Target, a bacterial TfoX N-terminal domain-containing protein: MARDAGLEAMVNDALRGQPGLITKAMFGGWVWMQHGNLLCGAKTDSLLVRLGKDNVAWALELPGVTAMMSGTRPMRGWVRASAEAYGGGATFDPLIAGALAFVATLPRK

Starting nanobody, numbered sequentially along the chain: QVQLQESGGGLVQAGGSLRLSCAVSGISASGTIGYWYRQAPGKQRELVAIITQNGLTAYADSAKGRFTISRDNTKNTVYLQMDNLKPEDTAVYYCNALIDRRGYWGQGTQVTVSS

Predicted complex (target, then binder):
Amino acid sequence: MARDAGLEAMVNDALRGQPGLITKAMFGGWVWMQHGNLLCGAKTDSLLVRLGKDNVAWALELPGVTAMMSGTRPMRGWVRASAEAYGGGATFDPLIAGALAFVATLPRK
Amino acid sequence: QVQLQESGGGLVQAGGSLRLSCAVSGISASGTIGYWYRQAPGKQRELVAIITQNGLTAYADSAKGRFTISRDNTKNTVYLQMDNLKPEDTAVYYCNALIDRRGYWGQGTQVTVSS
Repeated sequence: MARDAGLEAMVNDALRGQPGLITKAMFGGWVWMQHGNLLCGAKTDSLLVRLGKDNVAWALELPGVTAMMSGTRPMRGWVRASAEAYGGGATFDPLIAGALAFVATLPRK
Repeated sequence: QVQLQESGGGLVQAGGSLRLSCAVSGISASGTIGYWYRQAPGKQRELVAIITQNGLTAYADSAKGRFTISRDNTKNTVYLQMDNLKPEDTAVYYCNALIDRRGYWGQGTQVTVSS
């Protein structure tokens, strides 16, 4: 497990009071699910964010944000933010908001 | 200290409109992601609308076409314009904001829609 307690605390602070949250081990780290849908994840030096396939382009323009990879293949609709990106609210906040917005469009499970 | 204050709730007849306001104090709202949630009696709190700091918006299916989220950065305020209100919209409406990686919640404002 490549858990990152500091990053997990940041995500928990950002999601404080959000409804329907469940957490568990996934992607070699820790993930947040909202109403049964994957929202985001945290592992060492990596914030993993689900934006949806039609909403990643703006994020990929940000410093420290790249496509999330499964091996050599990008995971469609997901981005990875390094500590350079998630270390400040100017990038962290819109990434989390994008995930919340996308998950809100999905059926509850 | 950061504070969120909702206002604009009240009693309205079905088909009517209300405009909710969420004033953000203790920090500039220009870097703020704003949200409106609601909670009806006996139900879980649910997302209604989001506006990002660069003005992108998203809506829950129940709100699409009837509600509009907006912001006025000069007043540090996030708004929810609610049109064509239905009794099903009766709930406490909560402002939530994401500011510098931390989430904040207001106290809520009651909206009651009568038939």

Nothing was measured: every structure and binding outcome here was computed.

## Mutant 1

With Y35G in CDR1, the binder's predicted affinity rose over that of the starting design. The tyrosine had packed against target L100, whereas glycine made no steady contact. The contacts did not explain the gain, though the ring may have crowded the interface. This mutant became the reference, the design on which further changes were built.

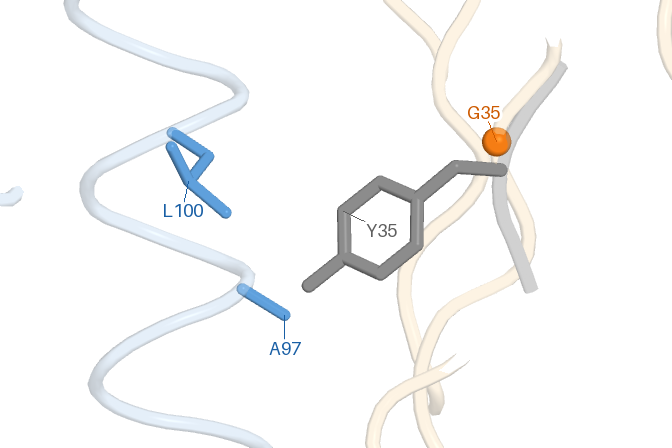
Y35G near target A97 and L100, with the old side chain in gray, the new in orange and target residues in blue. These views use one predicted model apiece and draw its polar contacts as dashes; the text counts only contacts that most of the models share.

## Mutant 2

G103N in CDR3 was expected to lower affinity sharply. The glycine backbone had hydrogen-bonded to target D13 and R16. Asparagine instead packed on target A14 and bonded to its backbone, and a salt bridge appeared between binder E46 and target R108. Such a close backbone approach probably left little room for a side chain.

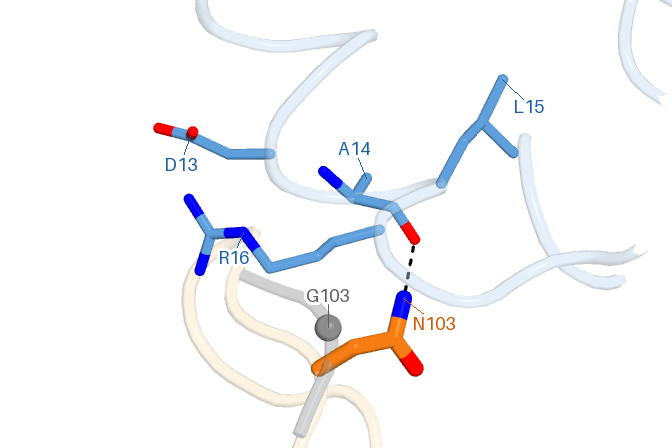
G103N beside target D13, A14, L15 and R16.

## Mutant 3

The modelled grip of the T52S, L56V, D100L mutant loosened. In CDR2, the smaller S52 only grazed target A97, where threonine had packed, and V56 remained marginal. In CDR3, the new leucine kept the backbone hydrogen bond to target D93, while binder R101 traded target G89 for M10. Thinner packing may have contributed, but no change was isolated.

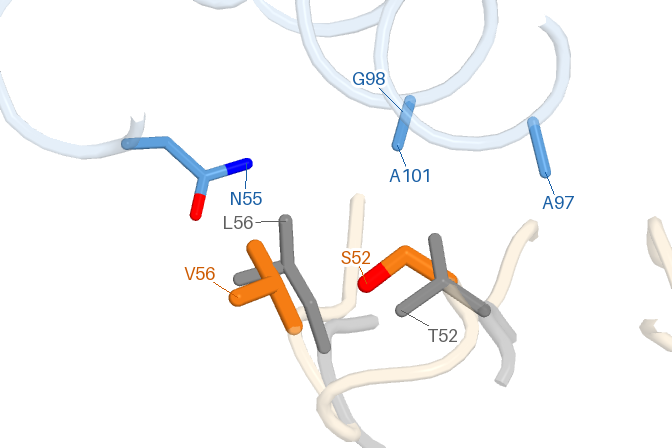
T52S and L56V with target N55, A97, G98 and A101.

## Mutant 4

The predicted effect of N96L in CDR3 was a large loss of engagement. Asparagine had only brushed target Q18, yet with leucine no reliable complex emerged. So light a contact hardly explained this; a purely hydrophobic side chain may have suited the polar neighbor poorly.

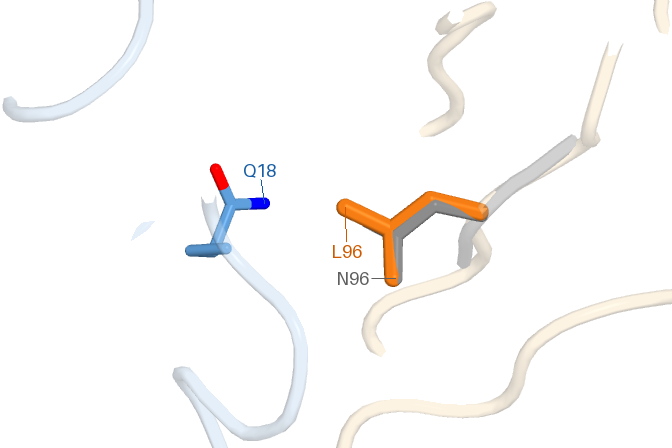
N96L beside target Q18, laid onto the reference pose.

## Mutant 5

With T32I, G35Y and N54D, computed affinity fell steeply. The restored CDR1 tyrosine packed on target A97 and L100, while binder T52 lost A97. Position 32 stayed out of contact, and CDR2 position 54 lost a faint touch on target W58. The result agreed with mutant 1 in disfavoring the ring, although the other changes could have contributed.

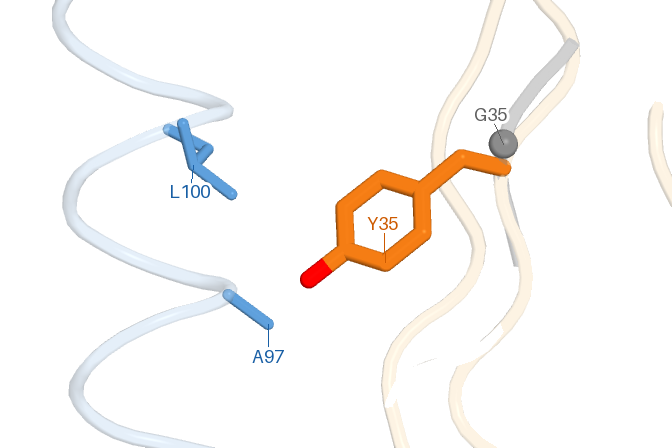
G35Y with target A97 and L100.

## Mutant 6

I50K in CDR2 was expected to weaken binding severely. Isoleucine had packed against target L100 and A101, and the lysine mutant could not be placed with confidence. Burying a charge against this nonpolar helix face was the likely cost.

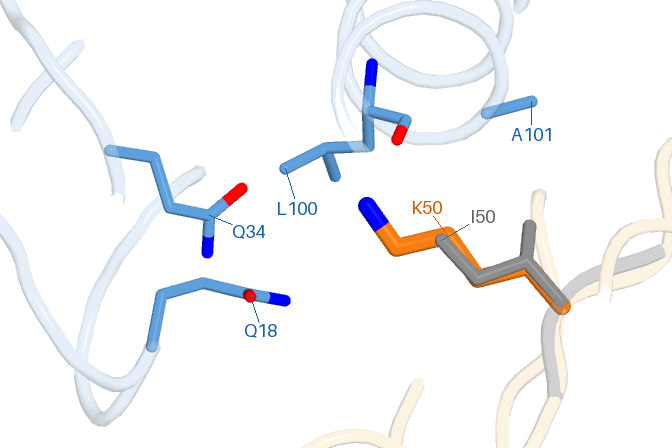
I50K laid onto the reference pose, with target Q18, Q34, L100 and A101.

## Mutant 7

The predicted hold of the N96L, D100N, R101N mutant slackened greatly, leaving no trustworthy pose. Binder R101 had hydrogen-bonded to the backbone of target Y86 and G87 and packed along G87 to G89 and F92, a reach asparagine lacks. However, N96L had been damaging alone, so the cost of the other two changes was unknown.

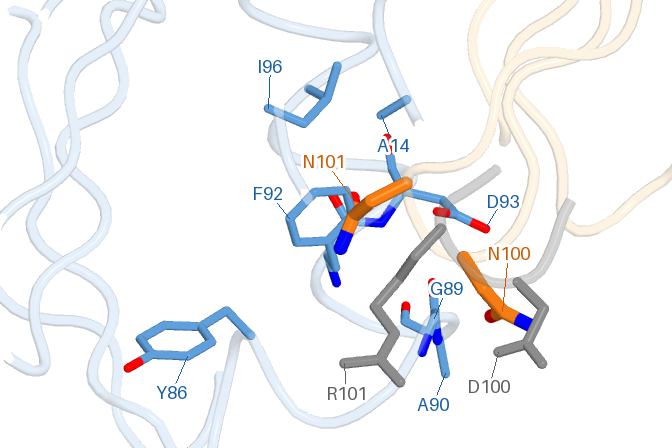
R101N and D100N laid onto the reference pose, near target Y86, G89, F92 and D93.

## Mutant 8

Modelled engagement dropped far below the reference with L56K, L98F and R101K, and no dependable complex formed. Binder L56 had been peripheral, but L98 in CDR3 had nestled against target A14, D93 and I96, where a ring might not fit. Lysine kept the charge at 101 but lacked arginine's broad hydrogen-bonding group. Either could have mattered.

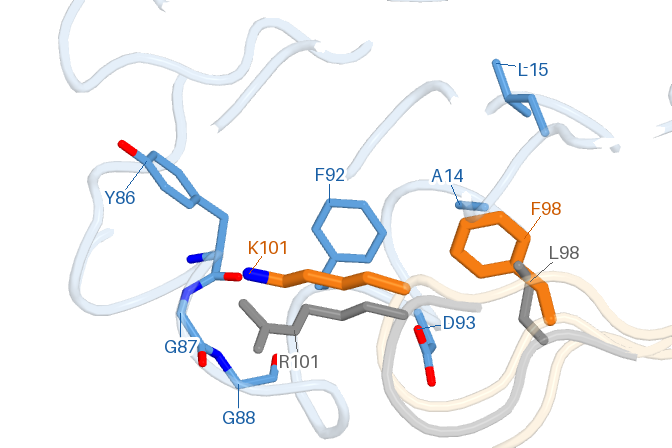
R101K and L98F laid onto the reference pose, near target A14, Y86, G87, F92 and D93.

## Mutant 9

With L56G, N96H and I99V, predicted affinity rose. G56 gave up weak contacts with target N55 and A101, while H96 and V99 skimmed target Q18 and D93 as their predecessors had. Elsewhere, framework Q44 gained a hydrogen bond to target H35, binder R45 replaced Y37 against target P19, and binder I33 gained target P94. Binder T52 and A58 lost packing. The nanobody seemed to have settled differently, though no single change could be credited. All three were carried into the new reference.

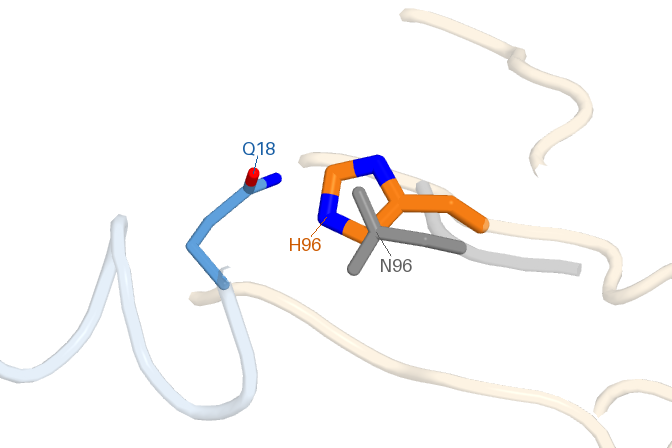
N96H beside target Q18.

## Mutant 10

I50V, L98T and D100E together were expected to reduce affinity greatly, and gave no convincing pose. Binder I50 had packed on target A97 and A101, and L98 on A14, D93, I96 and A97. Shortening both plausibly stripped away hydrophobic packing. Glutamate could in principle have kept position 100's backbone bond to target D93.

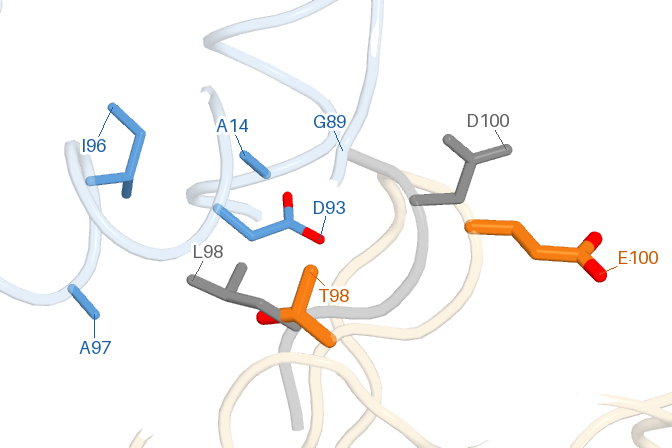
L98T and D100E laid onto the reference pose, near target A14, D93, I96 and A97.

## Mutant 11

The computed grip of the R101Y mutant loosened drastically, and its placement became uncertain. Arginine had bonded to the backbone of target Y86 and G87 and packed on G88 and F92, while its own backbone bonded to A14 and D93. This lone change suggested that the site needed arginine's flexible reach and multiple donors, which tyrosine could not supply.

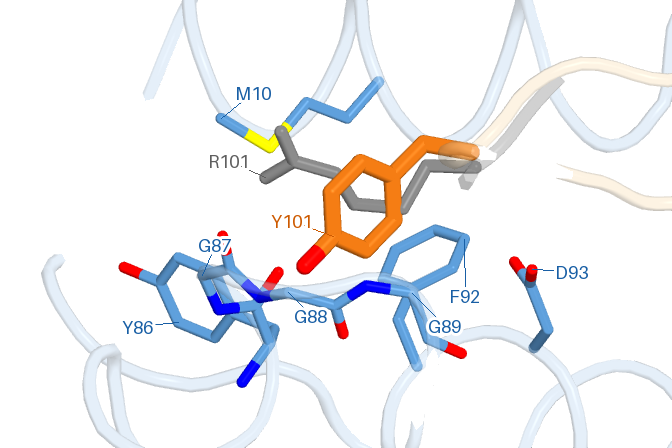
R101Y laid onto the reference pose, near target M10, Y86, G87, F92 and D93.

## Mutant 12

The predicted effect of H96D, R102I and G103D in CDR3 was a steep decline, with no reliable pose. Replacing binder R102 removed a like charge near target R16, which might have been expected to help. But D103 put an acidic side chain where glycine had bonded to target D13, and D96 added a charge near target Q18. Their effects could not be separated.

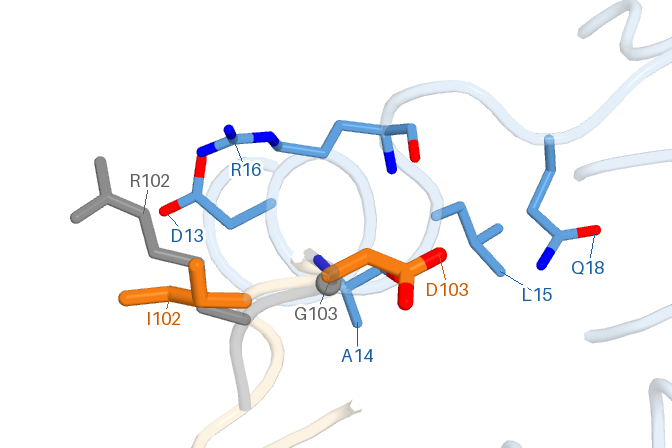
R102I and G103D laid onto the reference pose, near target D13, A14, R16 and Q18.

## Mutant 13

With I33P, L98F and G103D, modelled affinity fell heavily and no complex was credible. Binder I33 in CDR1 had packed on target D93, P94 and A97; proline would shorten that reach and constrain the backbone. The other changes added bulk at two close-fitting CDR3 positions, so each was suspect.

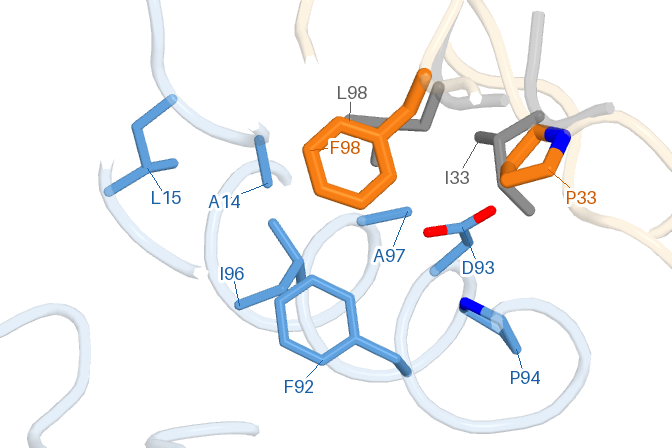
L98F and I33P laid onto the reference pose, near target A14, D93, P94, I96 and A97.

## Mutant 14

A58I, R102Y and G103L were expected to weaken binding greatly, and the pose was unresolved. Binder A58 in CDR2 had only grazed target A101, and R102 had sat near the like-charged target R16. Given mutant 2, leucine disturbing the backbone bonds to target D13 and R16 was a plausible cause, though not an isolated one.

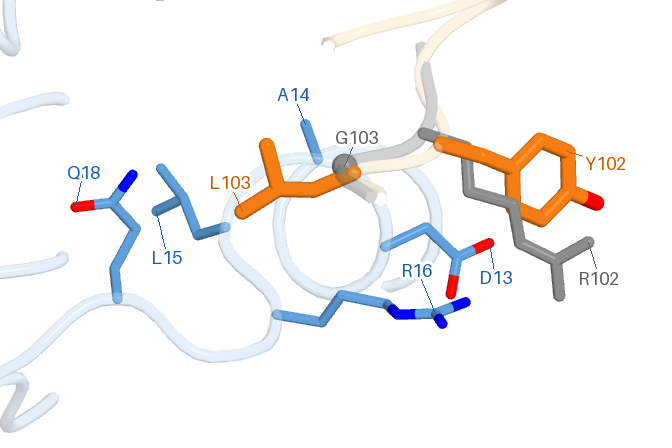
G103L and R102Y laid onto the reference pose, near target D13, A14, R16 and Q18.

## Mutant 15

The predicted hold of the I33L, I50L, L98Y mutant weakened sharply, without a dependable pose. All three original residues had packed against the target helix around A97. The leucines preserved hydrophobicity but altered branching, and tyrosine added a large ring. Shape therefore seemed to matter as well as hydrophobicity.

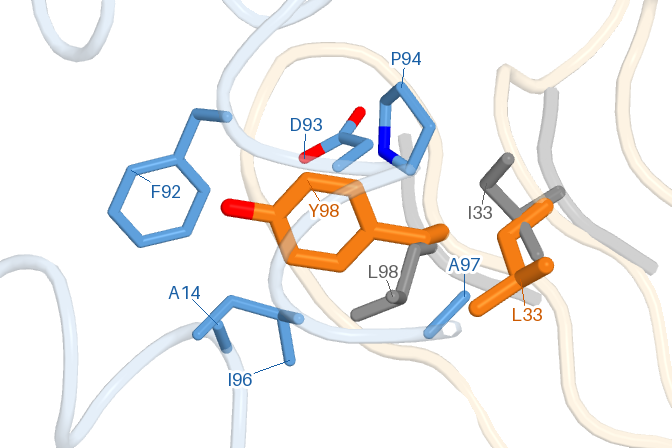
L98Y and I33L laid onto the reference pose, near target A14, D93, P94, I96 and A97.

## Mutant 16

Computed engagement improved on the reference with G31R, T32I and A58F. Neither CDR1 position made steady contact before or after. F58, however, covered target A101, A104 and T105, where alanine had just reached A101. Binder R101 picked up target M10, while binder L47 and L98 lost A104 and A97, respectively. A broad ring lying over small helix side chains was the likeliest benefit, though it was not tested alone. This mutant became the reference.

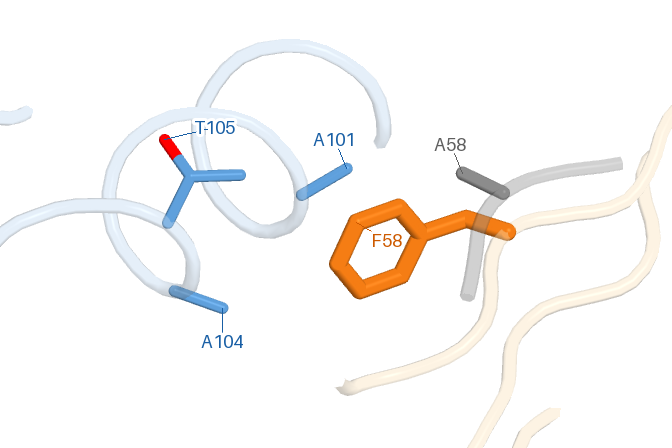
A58F against target A101, A104 and T105.

## Mutant 17

With L98Y, R101V and G103L, predicted affinity fell steeply and no pose was trustworthy. The changes disturbed three CDR3 anchors at once: L98's packing on target A14, D93 and I96, R101's bonds to target Y86 and G87, and G103's backbone pairing with target D13.

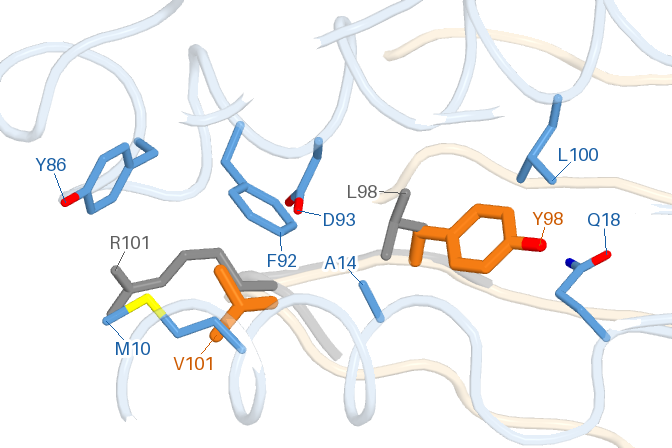
R101V and L98Y laid onto the reference pose, near target M10, A14, Y86, F92 and D93.

## Mutant 18

F58V, H96N and G103N were expected to lower affinity substantially. Valine kept target A101 but lost A104 and T105, and N96 no longer touched target Q18. N103 retained the backbone bond to target D13 and added contacts with A14 and R16, but binder R101 lost target G88. Both the smaller patch at 58 and G103N, already costly alone, could have contributed.

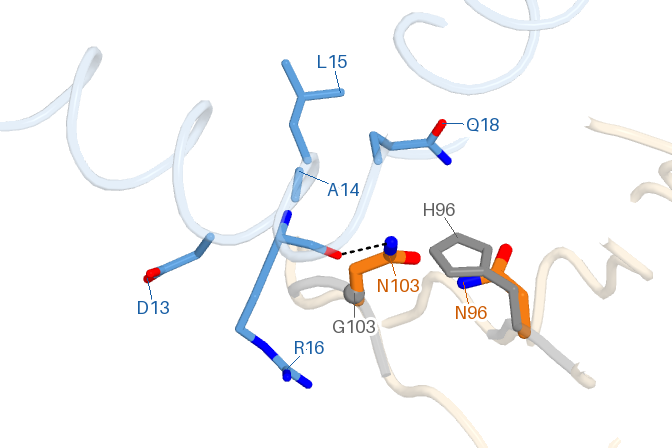
G103N and H96N with target D13, A14, L15, R16 and Q18.

## Mutant 19

The modelled grip of the I33R mutant loosened severely, and it could not be placed reliably. Isoleucine had packed on target D93, P94 and A97. Although arginine might have paired with D93, the site apparently preferred a compact nonpolar side chain.

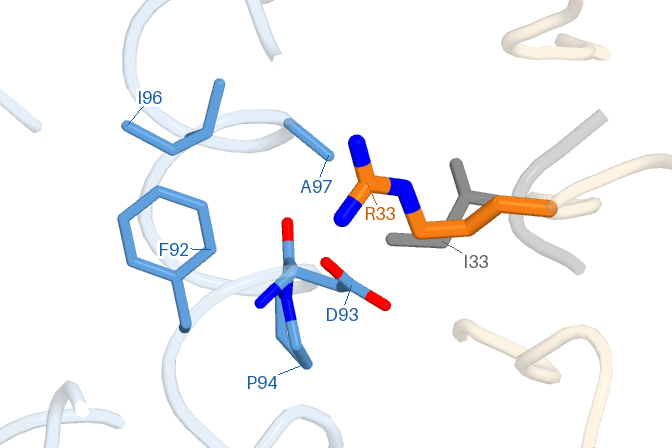
I33R laid onto the reference pose, with target F92, D93, P94, I96 and A97.

## What the predictions favored

Mutant 16 was the best design, with a confidently modelled interface and predicted binding far better than the start. It carried G31R, T32I, Y35G, L56G, A58F, N96H and I99V.

Final sequence: QVQLQESGGGLVQAGGSLRLSCAVSGISASRIIGGWYRQAPGKQRELVAIITQNGGTFYADSAKGRFTISRDNTKNTVYLQMDNLKPEDTAVYYCHALVDRRGYWGQGTQVTVSS

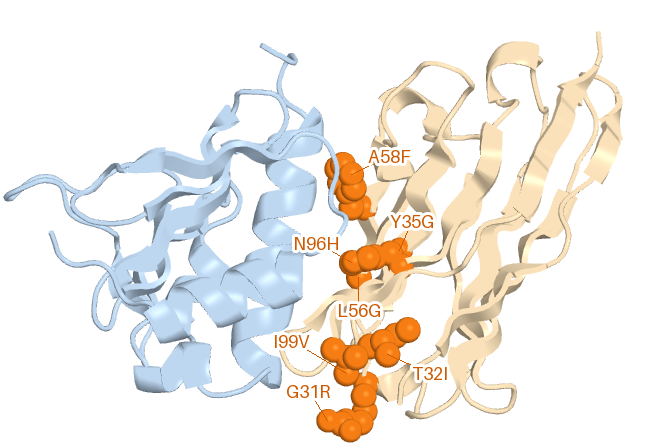
The final complex, with the target in pale blue, the binder in pale orange and changed side chains as orange spheres.

The predictions favored hydrophobic side chains fitted along the target helix from D93 to T105: isoleucine at binder 33 and 50, leucine at 98 and, probably, phenylalanine at 58. In CDR3, they favored arginine at 101 to reach the backbone of target Y86 and G87, glycine at 103 to pair with target D13, and backbone bonds from 100 and 101 to target D93. Framework Y37, Q44, R45 and W105 completed the interface at target R16 to P19 and H35, though they were never varied.

Glycine was preferred to tyrosine at binder 35, and polar histidine or asparagine was accommodated at 96. The clearest things to avoid, each tested alone, were positive charge at 33 or 50, leucine at 96, tyrosine at 101 and asparagine at 103. Every other replacement at 98, 101 or 103 was also predicted to fare poorly, but only in combination with other changes.